Review of a nanobody designed against a helix-turn-helix transcriptional regulator

The surface covered by this binder is built mostly from helices, with short loop stretches between them. It mixes greasy side chains with acidic and basic ones, so a binder has to satisfy both kinds of neighbor. The target is a helix-turn-helix transcriptional regulator, a member of a broad class of proteins that typically bind DNA. The binder is a nanobody. All structures and binding outcomes described here were computed; none was measured in a laboratory.

Target sequence: MKNPIPERLKQARKKAKLSQKSLGESIGMDASSASPRMNQYEKGKHAPDVQTLKLIADELGVPLNYFFCEDESSAELACMIYEMTESERRNLLQH
Starting nanobody sequence: QVQLVETGGGLVQAGGSLRLSCVASGGAFDDYNMGWFRQAPGKERDFVAGISKSGKNTYYQDSVKGRFTISRDNAKNTVYLQMNSLKPEDTAVYYCKATRLLFDVSDGSYRVWGRGTLVTVSS

A model of the two together, with the target as the first chain:
């Protein structure tokens, strides 16, 4: 199994049109360390802890489980479900 | 589910300013990234500006950069569009949008829209 976090992070960040520096600063990193720390996450050299990953998810507007989706269709479904209302999600579970 | 109501539209002379407001109700406003779109007669709805749910990231269409400013006040469940140096080509119905997915703020599939507010810029 491959670690999907680096690829998912890079994809979501680029779709949101954010630089590594900009995203890192948005979640509270110092300006001097934001870009290199985010780059290490995207290269898979350093794994973010869950708390940091939650901050990243919140800033990018993706569900936390998005980062753990091994294939593109699962990642797409995670985002679709996240955008649904609670009522819509409950309806899927019932039917 | 969030409901959106836009206000602040009106008639203004070229070079003038307007501030649009979009008030959200019925949902957790701080979970939503917010955007402004506009639709001129006979044209498609076009992206104007967007702001992340944290307020830390803003996005602008090239034609409005430097003239328009998007902001949000989460305490009032409101997103604003300050429009300066208005031109006749800015004439359109302006719509507010809410989405939980930041990368959909300029685009999207599932989204909540307001009813729109008309801005007319006279020459």
């Amino acid at each position: 199994m491959k670690n999907p976090i680096p690829e998912r992070l890079k994809q979501a960040r680029k779709k949101a049109k954010l630089s590594q520096k900009s995203l890192g600063e948005s979640i509270g990193m110092d300006a001097s360390s934001a870009s290199p720390r985010m780059n290490q996450y995207e290269k898979g050299k350093h794994a973010p802890d869950v708390q940091t990953l939650k901050l990243i998810a919140d800033e990018l507007g993706v569900p936390l489980n998005y980062f753990f989706c091994e294939d593109e269709s699962s990642a797409e479904l995670a985002c679709m479900i996240y955008e649904m209302t609670e009522s819509e999600r409950r309806n899927l579970l019932q039917h | 589910q969030v409901q959106l109501v836009e206000t602040g539209g009106g008639l203004v002379q070229a070079g003038g300013s307007l501030r649009l407001s979009c008030v959200a109700s019925g949902g957790a406003f701080d979970d939503y990234n917010m955007g402004w779109f506009r639709q001129a007669p006979g044209k498609e709805r076009d992206f104007v500006a967007g702001i992340s749910k944290s307020g830390k990231n803003t996005y602008y269409q090239d034609s409005v950069k430097g003239r328009f400013t998007i902001s949000r006040d989460n305490a009032k469940n409101t997103v604003y569009l300050q429009m300066n140096s208005l031109k006749p080509e800015d004439t359109a119905v302006y719509y507010c949008k809410a989405t939980r997915l930041l990368f959909d703020v300029s685009d999207g599939s599932y989204r909540v829209w307001g009813r729109g507010t008309l801005v007319t810029v006279s020459s």

Residues are numbered sequentially along each chain as shown. On the target, the helical part of the site includes Ala12, Lys15, Ala16, Ser26, Asp58, Glu59, Leu60, Tyr66, Cys79, Tyr82, Glu83 and Arg89, while Lys17, Leu18, Gly61 and Val62 lie in loops. The starting binder met this surface with two of its loops. In CDR2, Lys53 packed against target Asp58, Ser54 hydrogen-bonded to Glu59, Lys56 and Asn57 reached Ser26, and Tyr59 lay on Ala16 and Leu18. In CDR3, Arg100 and Leu101 engaged the Tyr82 and Glu83 region, Leu102 met Ala16 and Leu60, and Phe103 sat among Lys15, Ala16 and Val62.

Each design below carried two substitutions made on the running best. A pair was carried forward only if it was predicted to improve on that running best; otherwise both substitutions were dropped.

With R100A/F103Y in place, the binder appeared to underperform the running best, by prediction. In CDR3, Arg100 had hydrogen-bonded to the backbone of target Tyr82 and packed on Tyr82 and Glu83, while Phe103 packed on Lys15, Ala16 and Val62. The new contacts could not be modelled with confidence. Alanine is short and uncharged, so the loss of arginine's reach toward Glu83 probably mattered, though the pair does not separate it from the added hydroxyl at 103.

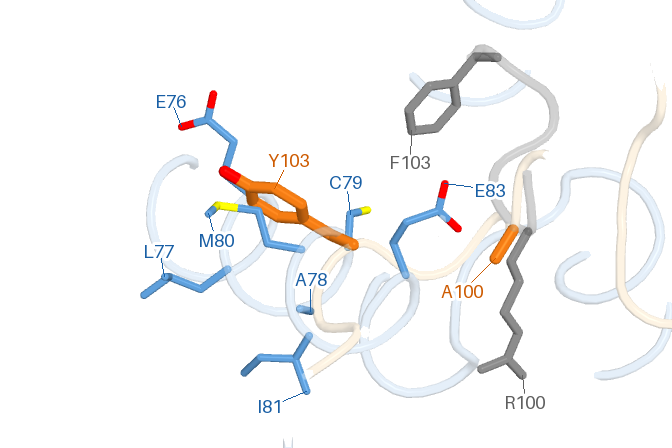
R100A/F103Y laid onto the earlier design's pose, with old side chains in gray, new ones in orange and target residues, including Cys79 and Glu83, in blue. The close-ups each come from a single predicted structure, whose polar contacts are dashed; some don't hold up in repeat predictions, and the text doesn't count them.

Predicted affinity after L101I/Y110R stood below that of the running best. Leu101 had packed on target Cys79, Tyr82 and Glu83, and Tyr110, also in CDR3, had packed on Glu83. The model gave no dependable placement for either replacement. An arginine near Glu83 might be expected to attract it, so the old contacts alone do not explain this result.

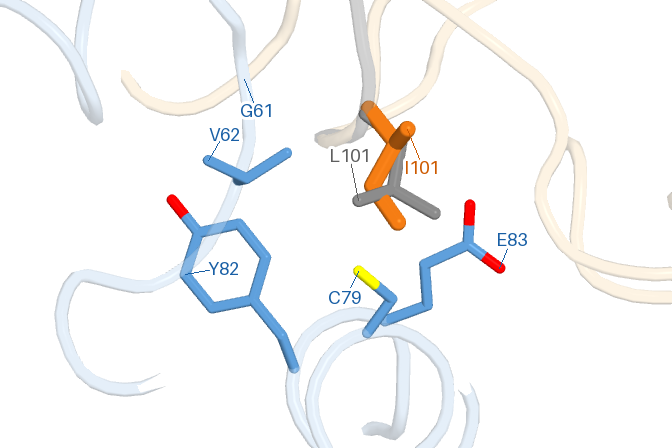
L101I near target residues Val62, Cys79, Tyr82 and Glu83.

The R100E/L101F variant was a drop, predicted to bind the target worse. Arg100 had been the binder's positive partner for target Glu83, and Leu101 its greasy neighbor on Cys79 and Tyr82. The replacements' contacts were too uncertain to read. A likely contributor is charge: glutamate at 100 would set a negative group near the negative Glu83. The larger ring at 101 may also have played a part.

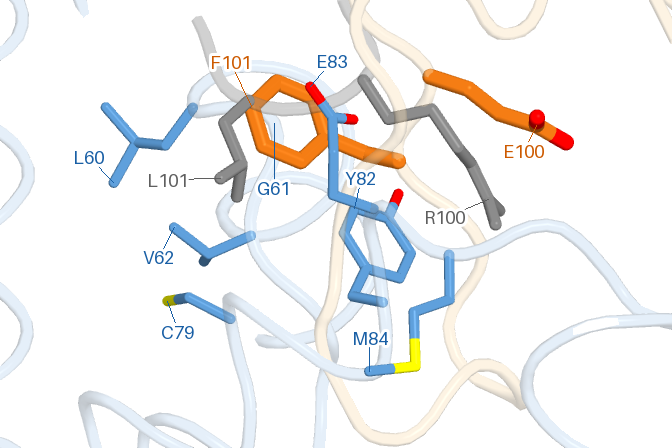
R100E/L101F laid onto the earlier design's pose, with target residues Cys79, Tyr82 and Glu83 among those drawn.

With K53Y/L102I in place, the binder appeared, in the computed ranking, to underperform the running best. Lys53 in CDR2 had packed on target Asp58. Leu102 in CDR3 had packed on Ala16 and Leu60, and its backbone had hydrogen-bonded to the backbone of Leu60. Neither new side chain could be placed reliably. Tyrosine gives up the positive charge beside Asp58, which may have cost binding, while isoleucine stays close to leucine in size and greasiness.

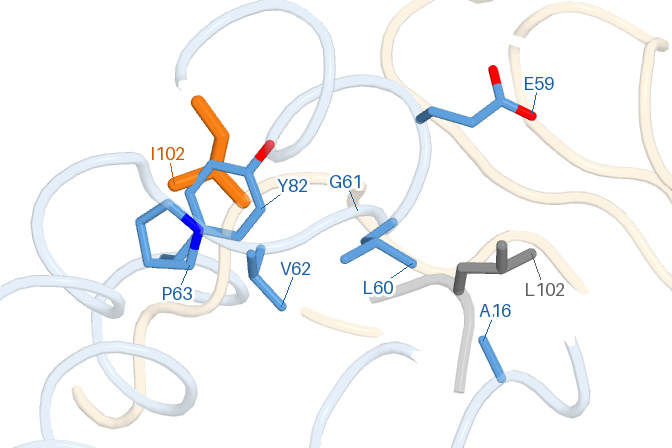
L102I laid onto the earlier design's pose, near target residues Ala16, Leu60 and Val62.

Affinity after K53H/R100F was predicted to stand below that of the running best. This pair changed Lys53, the CDR2 neighbor of target Asp58, and Arg100, the CDR3 partner of Tyr82 and Glu83. No trustworthy new contacts emerged. Phenylalanine is greasy but has no charge and no side-chain hydrogen bond to offer, so it probably could not replace what arginine had supplied. The share owed to histidine at 53 remains unknown.

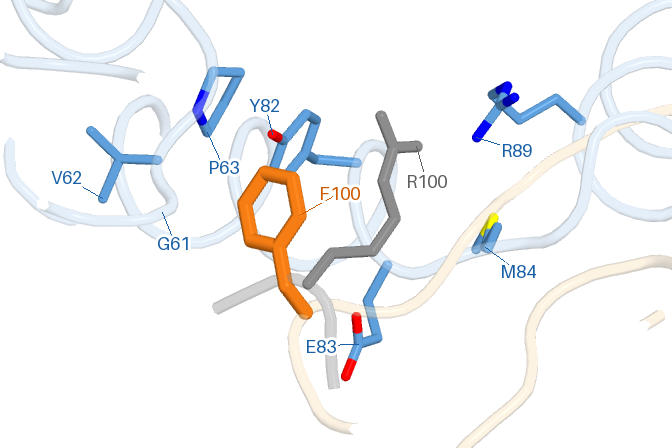
R100F laid onto the earlier design's pose, near target residues Tyr82, Glu83 and Arg89.

The R100S/L102I variant was also modelled as a drop, with weaker binding to the target. Arg100 had held the Tyr82 backbone and packed on Glu83; Leu102 had covered Ala16 and Leu60. The altered interface could not be resolved with confidence. Serine is polar but short and neutral, which suggests that polarity alone does not stand in for arginine here. The isoleucine came along with it, so the blame cannot be assigned.

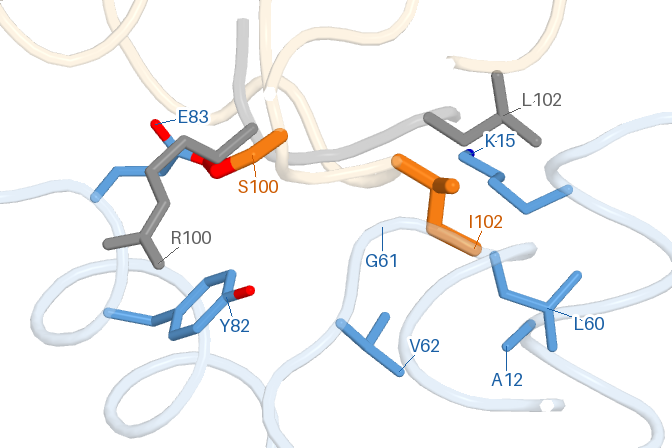
R100S/L102I near target residues Leu60, Val62, Tyr82 and Glu83.

With K56R/F103L in place, the binder appeared to underperform the running best in the predictions. Lys56 in CDR2 had used its side chain to hydrogen-bond to the backbone of target Ser26, and Phe103 had packed on Lys15, Ala16 and Val62. The model was unsure where the new side chains went. Arginine keeps the positive charge, so the more probable cost is the aromatic ring lost at 103, although the two changes were not separated.

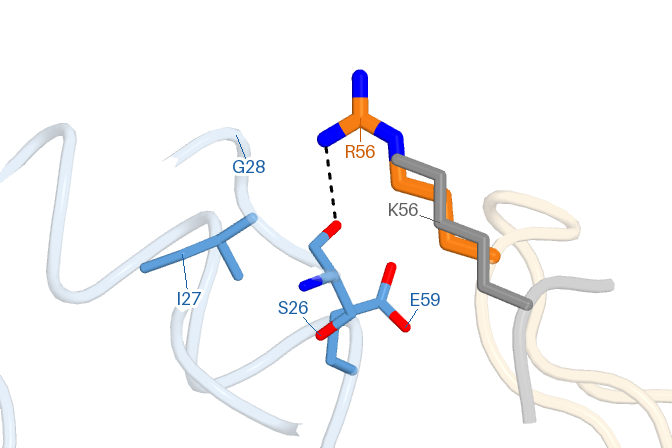
K56R near target residues Ser26, Ile27 and Glu59.

Predicted affinity after K56Q/N57Y stood below that of the running best. Both residues sit in CDR2. Lys56 had bonded to the Ser26 backbone, while Asn57 had packed on target Leu18 and hydrogen-bonded to Ser26 and Glu59. The replacement contacts were not clear enough to interpret. Tyrosine is much larger than asparagine and may have been hard to accommodate, but the loss of lysine's charge is an equally open explanation.

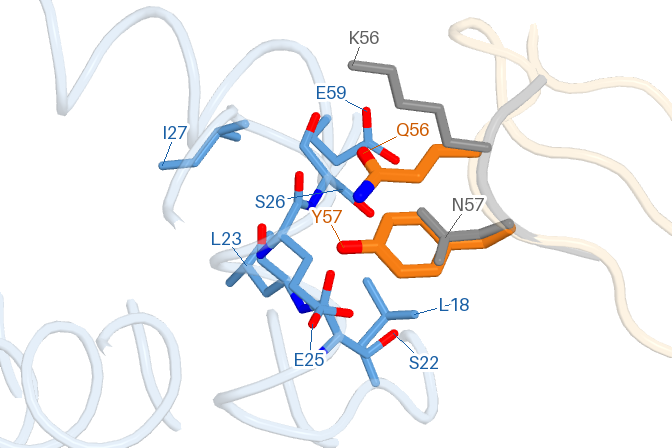
K56Q/N57Y laid onto the earlier design's pose, near target residues Leu18, Ser26 and Glu59.

The L101Y/F103M variant was a drop, with predicted binding worse than before. Leu101 had packed on target Cys79, Tyr82 and Glu83, and Phe103 on Lys15, Ala16 and Val62. Confidence in the new arrangement was too low to list its contacts. Methionine is greasy but not aromatic, so the missing ring at 103 may have hurt; tyrosine's added bulk and polarity at 101 could have done so too.

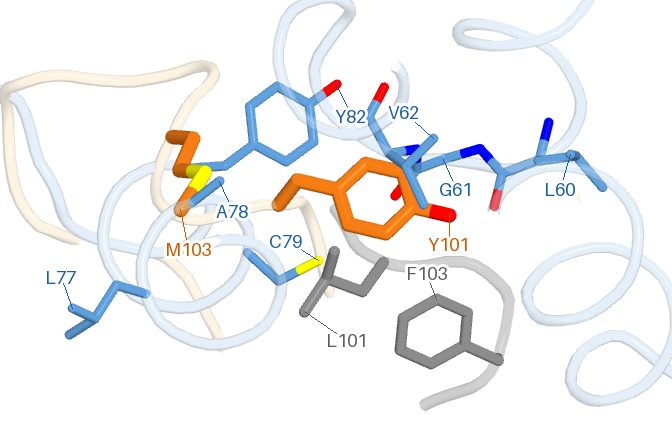
L101Y/F103M laid onto the earlier design's pose, near target residues Val62, Cys79 and Tyr82.

With N57Y/Y110H in place, the binder appeared to underperform the running best, again by computation. Asn57 had touched target Leu18, Ser26 and Glu59 from CDR2, and Tyr110 had packed on Glu83 from CDR3. The replacements had no reliably modelled contacts. The size of tyrosine at 57 is again a plausible problem, but the histidine at 110 also changed the Glu83 side of the interface.

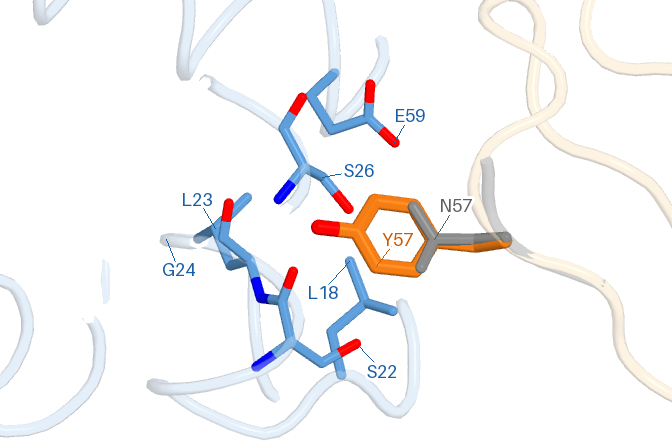
N57Y laid onto the earlier design's pose, near target residues Leu18, Ser26 and Glu59.

Affinity after F103W/S106L was predicted to stand far above that of the running best, and both substitutions were carried forward. Phe103 had packed on target Lys15, Ala16 and Val62; Trp103 kept those and added Ala12, Tyr66 and Cys79. Ser106, also in CDR3, had made no lasting contact, whereas Leu106 packed on Lys17. Elsewhere, binder Ser52 gained a hydrogen bond to Glu59 and Arg111 a salt bridge with Glu83, while Leu101 gave up its packing on Tyr82. Tryptophan's larger aromatic surface probably helped, but the pair shares the credit.

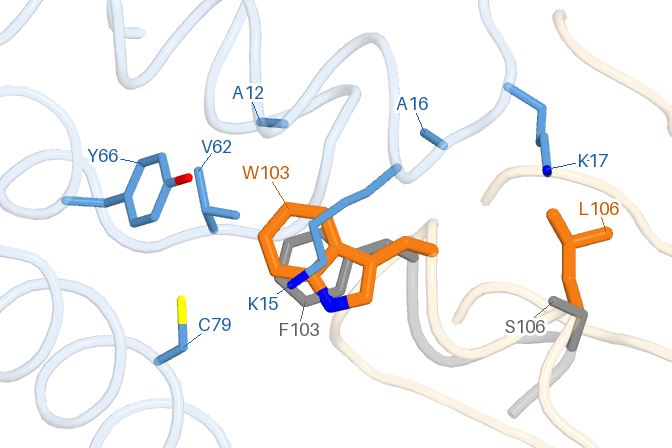
F103W/S106L near target residues Ala12, Lys15, Lys17, Val62, Tyr66 and Cys79.

The S54T/Y59K variant was a steep drop, predicted to bind the target far worse. In CDR2, Thr54 kept the hydrogen bond to target Glu59 that Ser54 had made. Tyr59 had hydrogen-bonded to the backbone of Ala16; Lys59 instead bonded to the backbone of Lys17 and packed on that residue. Placing one positive side chain against another is a likely cost. Binder Arg100 also came close to the like-charged Arg89 again.

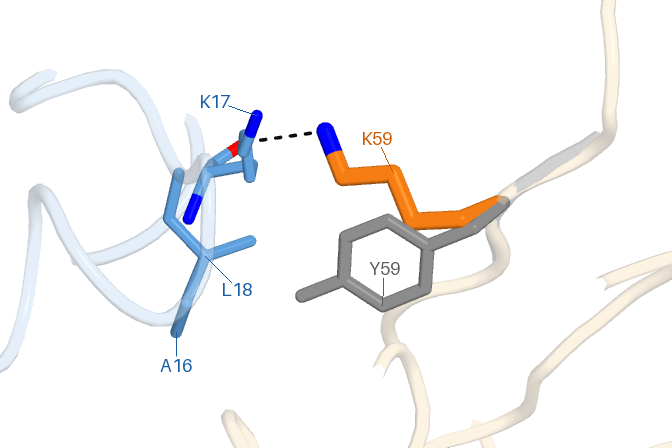
Y59K near target residues Ala16, Lys17 and Leu18.

With N33F/L101I in place, the binder appeared to underperform the running best by a wide margin, according to the model. Asn33 in CDR1 had made no lasting contact with the target, and Leu101 had packed on Val62, Cys79 and Glu83. Neither replacement was placed with certainty. The known contacts do not explain so large a loss, though a bulky, greasy phenylalanine in place of a small polar residue could have disturbed the binder itself.

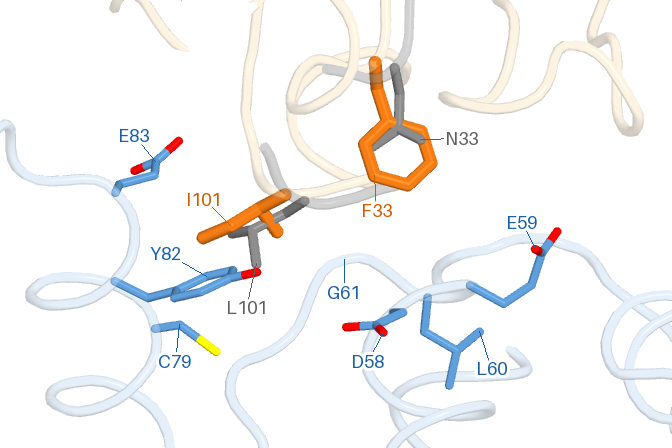
N33F/L101I near target residues Asp58, Leu60, Cys79 and Glu83.

Predicted affinity after N57I/D104Y stood above that of the running best, and both substitutions were carried forward. Asn57 had packed on target Leu18 and hydrogen-bonded to Ser26 and Glu59; Ile57 gave up those bonds but packed on all three residues. In CDR3, Asp104 had sat near the like-charged Glu83, whereas Tyr104 packed on it. Removing that clash of negative charges probably helped. The backbones of Arg100 and Leu101 also gained hydrogen bonds to Glu83, while Ser52 lost its bond to Glu59 and Trp103 its packing on Tyr66.

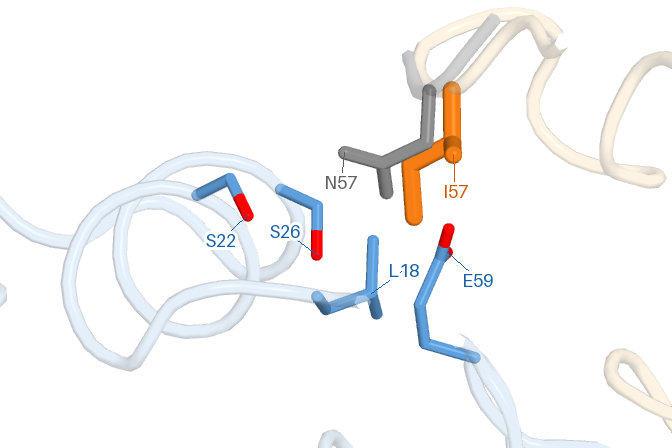
N57I near target residues Leu18, Ser26 and Glu59.

The K53Y/L102M variant was a large drop, expected to bind the target far worse. Lys53 now hydrogen-bonded to the backbone of target Asp58 as well as packing on it, and Leu102 still packed on Ala16 and Leu60 and bonded to Leu60 through its backbone. What replaced these contacts could not be modelled reliably. Losing the positive charge next to Asp58 is a reasonable suspect, but methionine at 102 changed the greasy contact too.

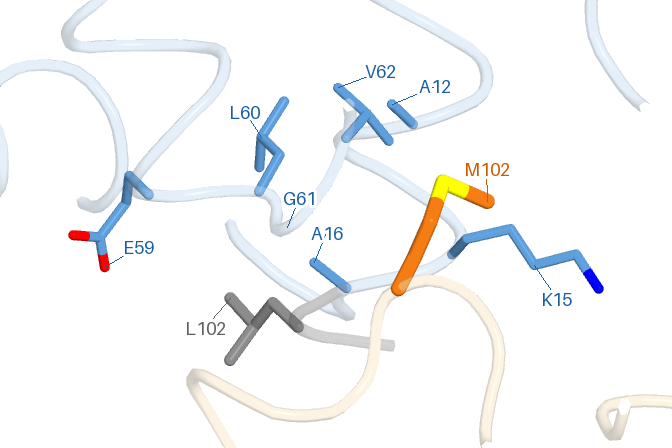
L102M near target residues Ala16, Leu60 and Val62.

With K53H/L106M in place, the binder appeared to underperform the running best by a large predicted margin. Lys53 had the same contacts with target Asp58 as before, and Leu106 packed on Ala16 and Lys17. The new side chains' positions were uncertain. Histidine is usually mostly uncharged at neutral pH, so it may be a weak substitute for lysine beside an aspartate. Methionine remains greasy, but its effect was not isolated.

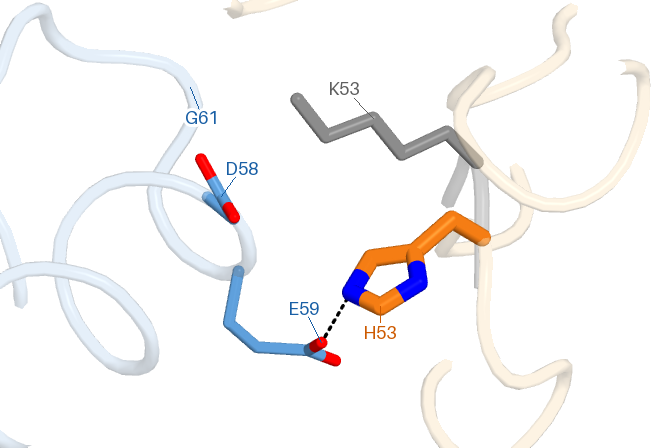
K53H near target residues Asp58, Glu59 and Gly61.

Affinity after I57E/R100K was predicted to stand far below that of the running best. Ile57 had packed on target Leu18, Ser26 and Glu59. Arg100 had hydrogen-bonded to Tyr82, through both its side chain and its backbone, and had packed on Tyr82 and Glu83. The changed contacts were left unresolved. Glutamate at 57 would bring a negative charge near Glu59, a likely penalty. Lysine at 100 keeps the positive charge, yet it did not rescue the pair.

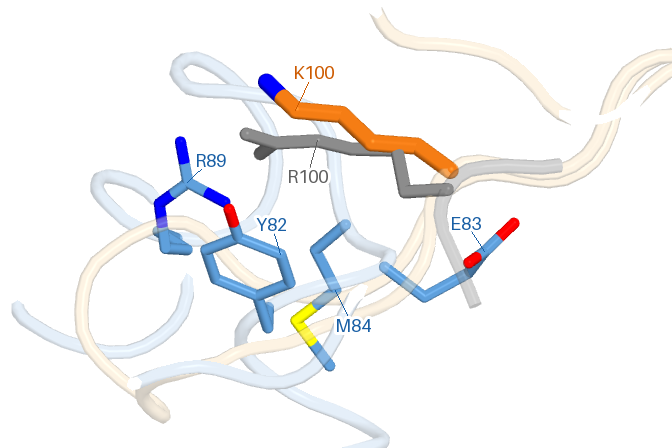
R100K laid onto the earlier design's pose, near target residues Tyr82, Glu83 and Arg89.

The S54A/Y104D variant was a drop, predicted to bind the target worse. Ala54 lost the hydrogen bond that Ser54 had made to target Glu59, and Asp104 exchanged packing on Glu83 for proximity to its like charge. Arg100 also lost its side-chain bonds to Tyr82 and its packing there. Tyr59 gained packing on Leu18 and Trp103 on Tyr66, evidently without making up the difference. Renewed repulsion at Glu83 is a probable factor, alongside the missing bond at 54.

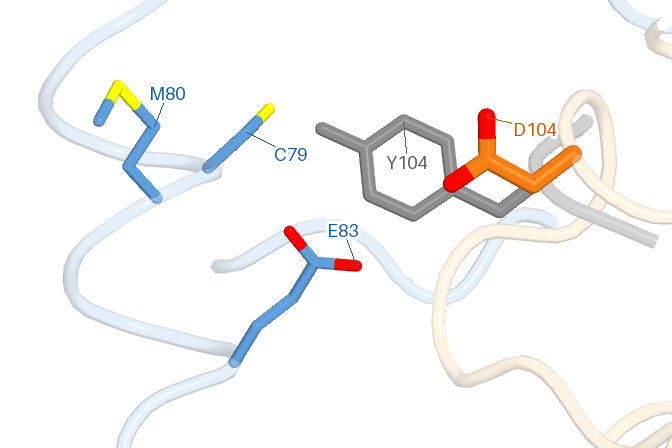
Y104D near target residues Cys79, Met80 and Glu83.

With T99A/L101V in place, the binder appeared to outbind the running best in the predictions, and both substitutions were carried forward. Thr99 had made only slight contact with target Glu83, and Ala99 did the same. Val101 kept the packing on Cys79 and the backbone hydrogen bond to Glu83 but lost its side chain's packing on Glu83. Neither change added a contact, so the contacts do not explain the gain; the smaller side chains may simply fit more easily.

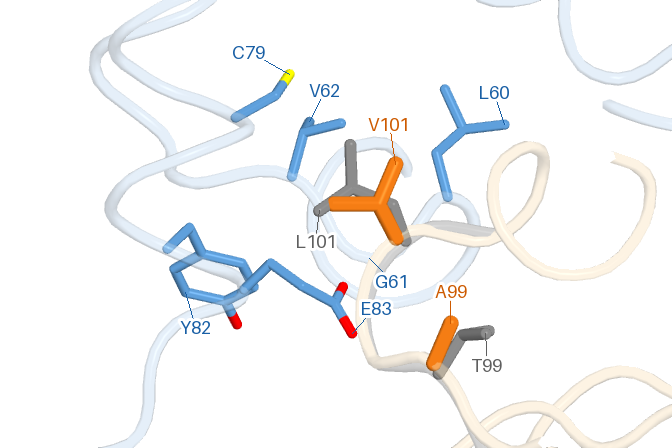
T99A/L101V near target residues Val62, Cys79, Tyr82 and Glu83.

That last design is the overall best, predicted to bind far better than the starting nanobody. It combines N57I, T99A, L101V, F103W, D104Y and S106L.

Final nanobody sequence: QVQLVETGGGLVQAGGSLRLSCVASGGAFDDYNMGWFRQAPGKERDFVAGISKSGKITYYQDSVKGRFTISRDNAKNTVYLQMNSLKPEDTAVYYCKAARVLWYVLDGSYRVWGRGTLVTVSS

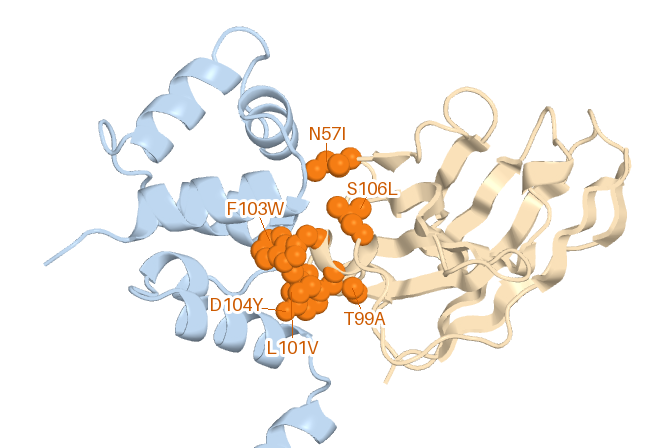
The whole final complex, with the target in pale blue, the binder in pale orange and the side chains that differ from the start as orange spheres.

The predictions favor a binder that covers the greasy parts of this target with CDR3 and matches its charged edges with CDR2 and Arg100. At the center, position 103 favors a large aromatic side chain. Tryptophan reached Ala12, Lys15, Ala16, Val62 and Cys79 in the final model, while tyrosine, leucine and methionine all appeared in weaker designs. Leucine suits position 102, against Ala16 and Leu60, and position 106, against Ala16 and Lys17. Valine is favored at 101, where isoleucine, phenylalanine and tyrosine fared worse in their pairs. Alanine is acceptable at 99.

Around Glu83, the predictions favor arginine at 100 and tyrosine at 104. Alanine, serine, phenylalanine, glutamate and even lysine at 100 all came in losing pairs, and aspartate at 104 was on the weaker side in both directions tried. Tyrosine at 110 is also worth keeping, though its role is less clear.

In CDR2, lysine is favored at 53 beside Asp58 and at 56 beside the Ser26 backbone. Serine at 54 bonds to Glu59, and tyrosine at 59 holds the Ala16 backbone. Position 57 favors a greasy side chain of moderate size, such as isoleucine, over tyrosine or glutamate.

The main things to avoid are added negative charge near Glu59 or Glu83, added positive charge near Lys17, and the loss of lysine beside Asp58. Because substitutions were always paired, these are preferences to test one at a time, not settled rules.